Student: How can a nanobody grip a surface where charged side chains lie right beside greasy ones? That is the problem posed by this site on an RWD domain-containing protein from Saccharomycetales.

The target is: MDPLEEQKQEIEVLQSIYPDELELVSPTQFSINVALETVSDTKHTLVLGVEYPPKYPEEAPRLNIKAFSEAPEEEENDSDSDDDTEKFVSLAETIELEKTDLAQLLAKLQEEAELNLGMPSVFALVALLKDEAEILFQQKVDSAQQEYDEKLLAQEREEQKKFHGTKVTKESYAEWRKKFREEMQFELKDKKRYEEMHNGKMTGREIFEKGLAGTEDDLAELADAVAKTEL

The starting nanobody is: QVQLVESGGGLVQAGGSLRLSCAASGFISGILRMGWYRQAPGKQRELVAAIFSSGRIKYADFVKGRFTISRGNAKNTVYLQMNSLSVEDTAVYYCATLVLDLEEVTFKRYWGQGTQVTVSS

A model of the two together, with the target as the first chain:
């Protein structure tokens, strides 16, 4: 029941389960890459960092989470004819797991680890992380889709008011509506490209434009979200 | 940064009761857990009780229903009601908390200075 022998045995088991995903830093520190299965073509990976305190598993492990994303490699597309073939960008491609999202996931992992002392727990924590992250990702996609649909309907109502002041047919309205939806899709694609240039990090201006001002207020809101969502 | 201040320790006869308090200040909004640890002379520090921001509670086995952890409003104060005390409960009792570090996306542990509890036979 030597803690150091239990730690060594757990790492050996984890290396057998995650031969390509586990990166050993020292006898007490390692990471595991967790590939997320999402609707996005972008590859989303979470890196679960683990550090054993001396008495692990009688003490909880120290955990951290980092996120990486990698766009799919589509170099085989012939771009010399950048034709009018419209390739719509899914809203899923605009989604990234932000630090606030990672904090929510981390809180669930750390609480579970703190509640289940006495047994090696890292395999269960990896499974929990993957499941909860995939659920969270889909929730973010669904929320973005809902916001997009609401904005589209509001803009259609404002354009319909202008259109109502002139004589129109059902065909001209249908054509306008189709063209408008296509234009909105192009704007989404451009937004995704901009966010990829900044690696998903927001600039000070972007934080202000999203109505996030002051870092203390942001931290308070994030901590409240973590506390309320303790799943 | 979180600062922790304990109070309520002292000398008590076996079978008696004490109530420990711990107040947190600073950036308390990132607190995941507040709890109590104890360390008797010559022994390692051990968990006594913890309460998570979720409301979930963990007690050490040696508590055996004698102690109750509770939380004040706004999650910045915790209490440990200790009943049916015995000489084996003599120790320094420390308040501890886990607090989110958003930069590293990890939880850091903070400790109070400790308060002495002495149980006489």

Tutor: It has to cover the nonpolar patches without stranding charges away from water or a partner. The structures and effects we discuss are a structural model's predictions, plausible but untested by experiment. Numbering runs sequentially along each chain, with no antibody scheme.

Student: The first trial is F52K, in the nanobody's CDR2. What happens?

Tutor: This mutation is expected to reduce affinity sharply. F52 lies against the target's E111, E114 and L115, and with lysine no reliable complex is predicted. A positive charge might seem suited to those glutamates, but the ring's broad nonpolar face probably matters more.

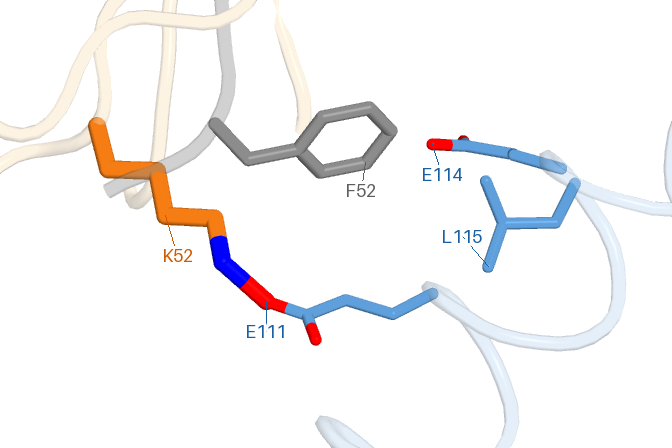
F52K beside target E111, E114 and L115, with the old side chain gray, the new one orange and target residues blue. Dashes in these pictures mark polar contacts in a single prediction; some don't hold up in repeat predictions, and the text doesn't count them.

Student: What about T106E, in CDR3?

Tutor: A large loss of affinity is predicted. T106 hydrogen-bonds to the backbone of target L63 and rests against N64, while the variant has no dependable placement. Glutamate is longer and lacks the hydroxyl, so it probably cannot fit that strand in the same way.

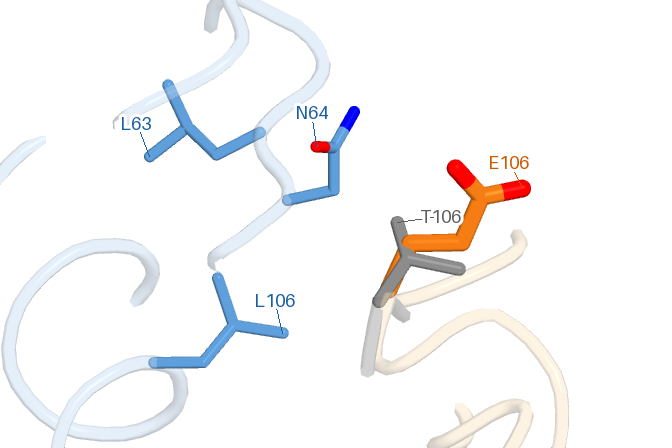
T106E with target L63, N64 and L106.

Student: And E104T, in the same loop?

Tutor: Expected affinity falls steeply. E104 only grazes target N64, yet with threonine the nanobody's position becomes uncertain. The contacts don't explain this result.

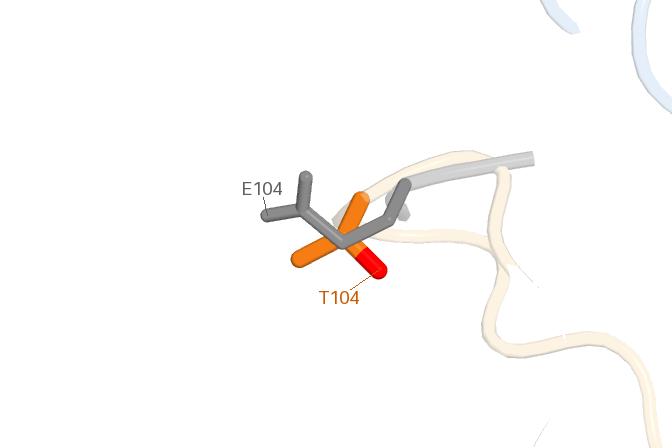
E104T, with no target residue near enough to draw.

Student: How does L32V, in CDR1, fare?

Tutor: It is expected to reduce affinity greatly. L32 nestles against A107 and Q110 on the target's helix, and the valine variant finds no convincing fit. Both side chains are hydrophobic, so the likely problem is valine's shorter reach.

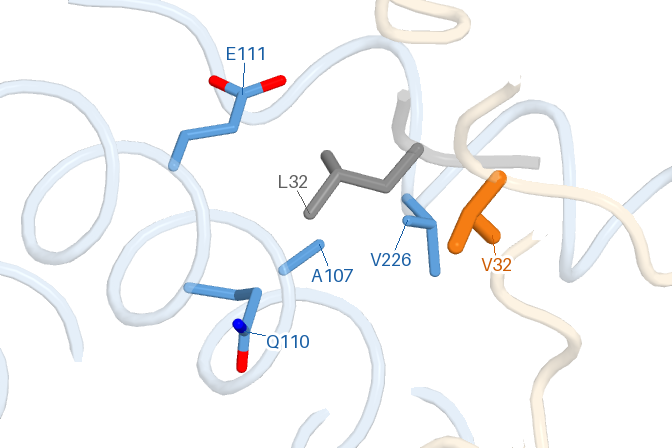
L32V with target A107, Q110, E111 and V226.

Student: What does R56W do in CDR2?

Tutor: It lowers predicted affinity. R56 forms a salt bridge with target E111 and leans on L115, whereas tryptophan leaves the binding arrangement unresolved. Its ring could cover a leucine but cannot pair charges with a glutamate, which may account for the loss.

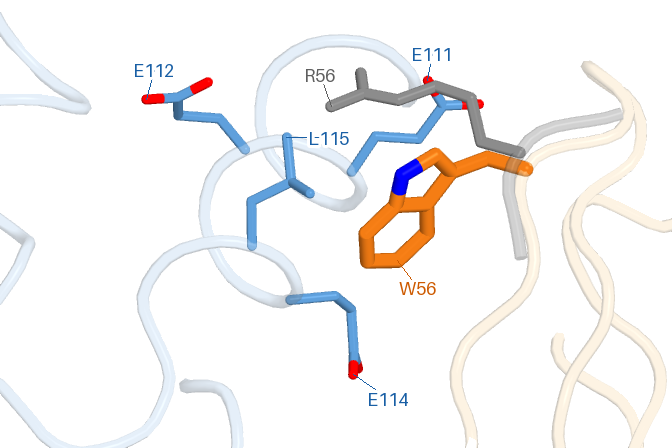
R56W with target E111, E112, E114 and L115.

Student: And L98Y, in CDR3?

Tutor: Affinity is expected to drop substantially. L98 sits against target E114, and no trustworthy complex emerges with tyrosine. Perhaps the larger, rigid ring crowds the helix.

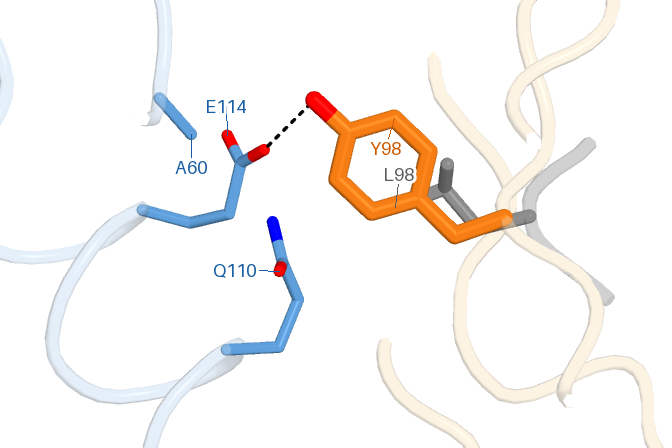
L98Y with target A60, Q110 and E114.

Student: What comes of S53R, in CDR2?

Tutor: This mutation is expected to reduce affinity. S53 touches target A227 and hydrogen-bonds to E230. Arginine could in principle pair with that glutamate, but it makes no lasting contact.

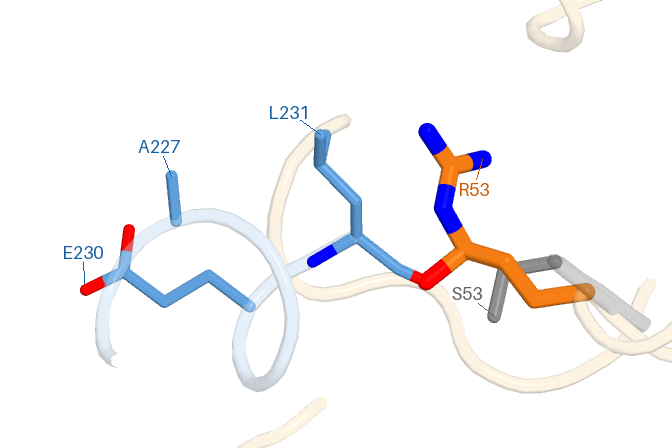
S53R with target A227, E230 and L231.

Student: And S53D, at the same position?

Tutor: That is expected to enhance affinity, and the variant replaces the start as the current lead. Aspartate also gives up serine's contacts. Elsewhere, binder R33 gains packing against target E114, and binder V105 against target I65, while binder S54 leaves target E230 and binder L102 leaves target L222. Since arginine also loses serine's contacts, shedding them cannot alone explain the gain. Aspartate may favor a better seating on the main site.

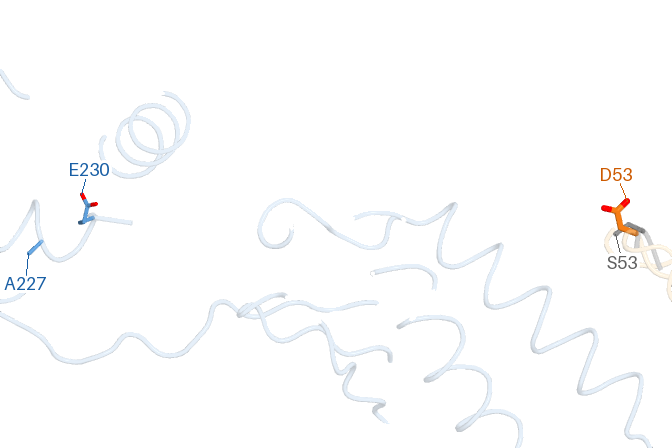
S53D with target A227 and E230.

Student: With D53 carried forward, what does R33H do in CDR1?

Tutor: Predicted affinity falls below that of the current lead. R33 lies against target E114 and forms a salt bridge with it, whereas histidine offers only a hydrogen bond. The nanobody shifts, and its V105 gains contact with target A103, but its L32, L98 and L102 lose their packing against target Q110, E114 and K99, respectively. The cost may therefore be spread across the interface.

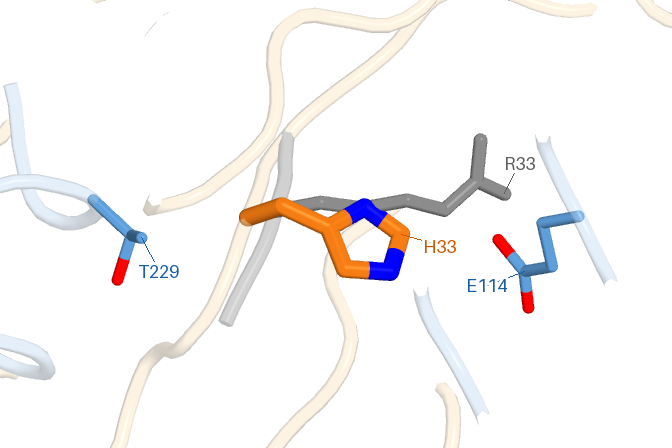
R33H with target E114 and T229, the old binder overlaid on the new pose.

Student: What about F107L, in CDR3?

Tutor: Much weaker binding is predicted. F107 spans target L106, A107 and Q110, and the leucine variant cannot be placed with confidence. Leucine keeps the greasy character but probably covers too little of the helix.

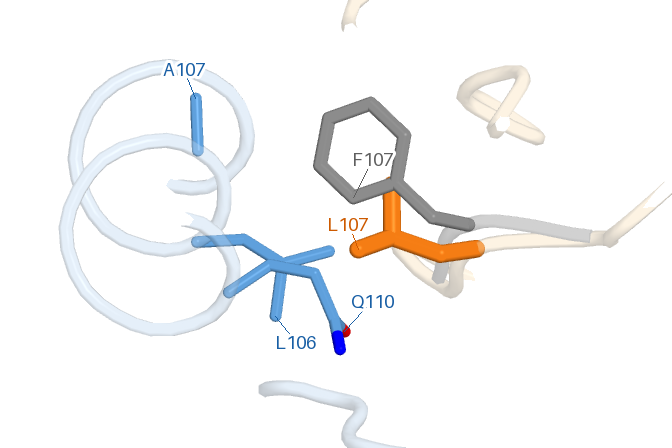
F107L overlaid on the earlier pose, with target L106, A107 and Q110.

Student: And V105Y, two residues earlier?

Tutor: It is expected to reduce affinity severely. V105 makes a backbone-to-backbone hydrogen bond with target I65 and tucks among I65, K99 and L102. Tyrosine yields no reliable complex, plausibly because its bulk between strand and helix forces the backbones apart.

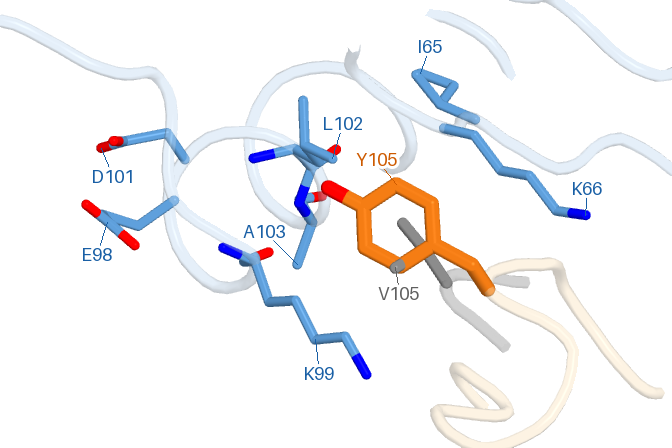
V105Y overlaid on the earlier pose, with target residues including I65, K99 and L102.

Student: How does E103M, also in CDR3, turn out?

Tutor: Modelled affinity declines sharply. In the current lead, E103 hydrogen-bonds through its backbone to target K99, and with methionine the docking becomes uncertain. Methionine has the same backbone, so the missing negative charge may be responsible, especially as E103 forms a salt bridge with that lysine in the starting design.

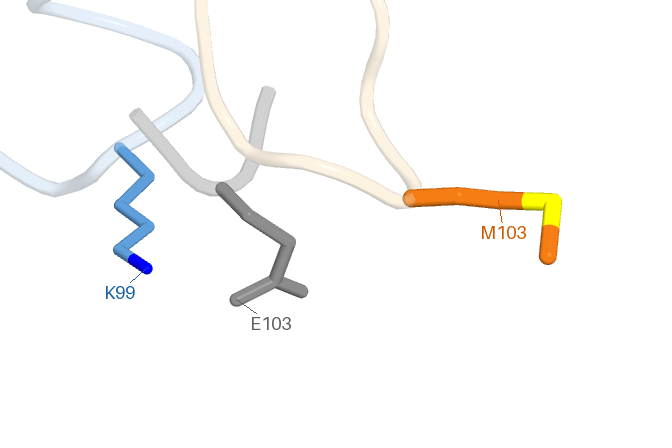
E103M overlaid on the earlier pose, with target K99.

Student: Returning to position 105, what about V105I?

Tutor: This is expected to reduce affinity, though less than tyrosine does. Isoleucine keeps the backbone bond to target I65 and still touches K99 and L102, but trades packing against I65 for L106. Target K99 also loses its contact with binder L102 and its hydrogen bond with binder E103. Even one extra carbon seems to disturb the loop.

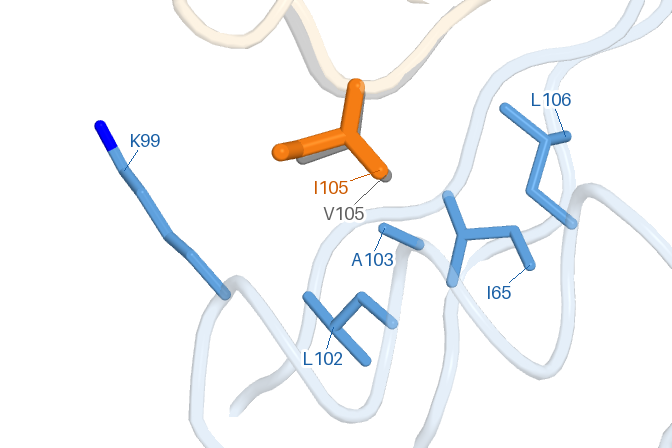
V105I with target I65, K99, L102, A103 and L106.

Student: What happens with S29F, in CDR1?

Tutor: Predicted affinity rises, so F29 joins D53 in the current lead. Although S29 touches target A223 in the starting design, neither residue holds a contact in this comparison. Binder L32 now also reaches target E111, and binder L102 reaches target T100. The benefit looks indirect, perhaps through loop shape.

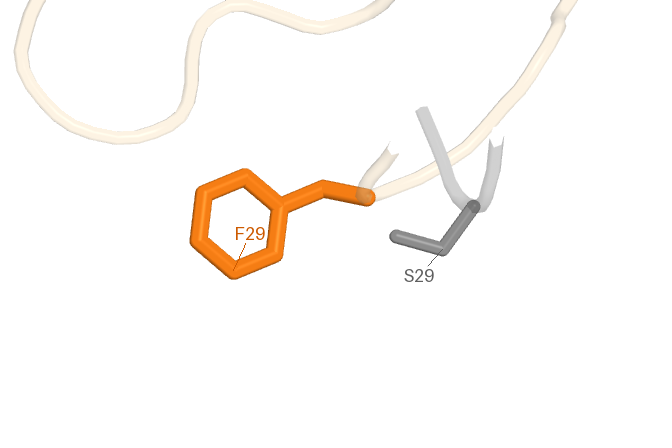
S29F, with the old binder overlaid on the new pose and no target residue near enough to draw.

Student: And R33M on that background?

Tutor: The mutation is expected to enhance affinity, and it is kept. Methionine surrenders arginine's packing and salt bridge with target E114 and finds no stable partner, but binder K58 gains a hydrogen bond to the backbone of target L115. The salt bridge thus appears dispensable here, and histidine's setback may owe more to the accompanying shift, though the two trials have different backgrounds.

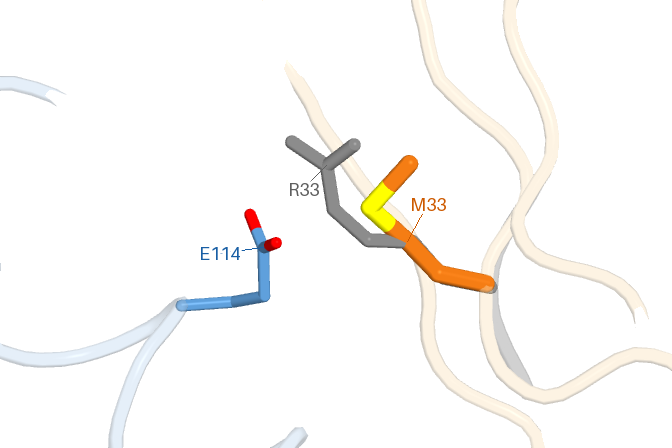
R33M with target E114.

Student: Which design comes out best overall?

Tutor: The one carrying S29F, R33M and S53D, which together are expected to enhance affinity greatly over the start. Its interface is predicted with confidence.

Its sequence is: QVQLVESGGGLVQAGGSLRLSCAASGFIFGILMMGWYRQAPGKQRELVAAIFDSGRIKYADFVKGRFTISRGNAKNTVYLQMNSLSVEDTAVYYCATLVLDLEEVTFKRYWGQGTQVTVSS

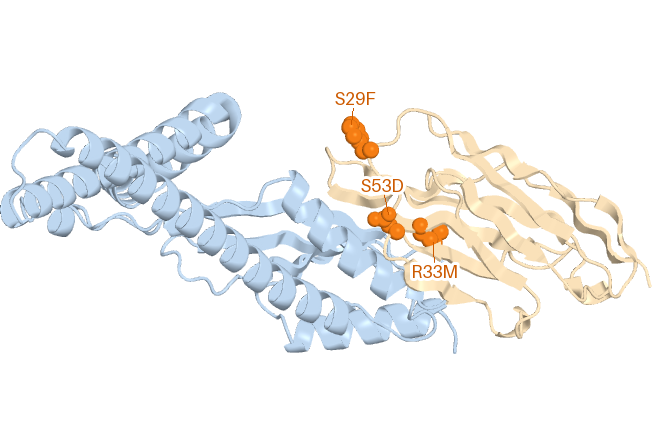
The whole final complex, with the target pale blue, the binder pale orange and the side chains from S29F, R33M and S53D as orange spheres.

Student: So what does this target want from a binder?

Tutor: The predictions favor closely sized nonpolar side chains against the target's helix: phenylalanine at binder positions 52 and 107, and leucine at 32 and 98. Along the target's strand, they favor a compact valine at binder position 105, which pairs backbones with target I65, and a hydrogen-bonding threonine at 106. Complementary charges surround this packing, with binder R56 meeting target E111 and E112, binder R109 meeting target E114, and binder E103 lying near target K99.

They disfavor shrinking binder L32 or F107, enlarging L98 or V105, putting a charge in place of F52 or T106, and removing the charge of R56, E103 or E104, although most of these lessons rest on a single substitution. The predicted gains come from F29, M33 and D53, none of which keeps a direct hold on the target. That favors preserving the central contacts and varying the residues around them, judging each change by its effect on the whole interface.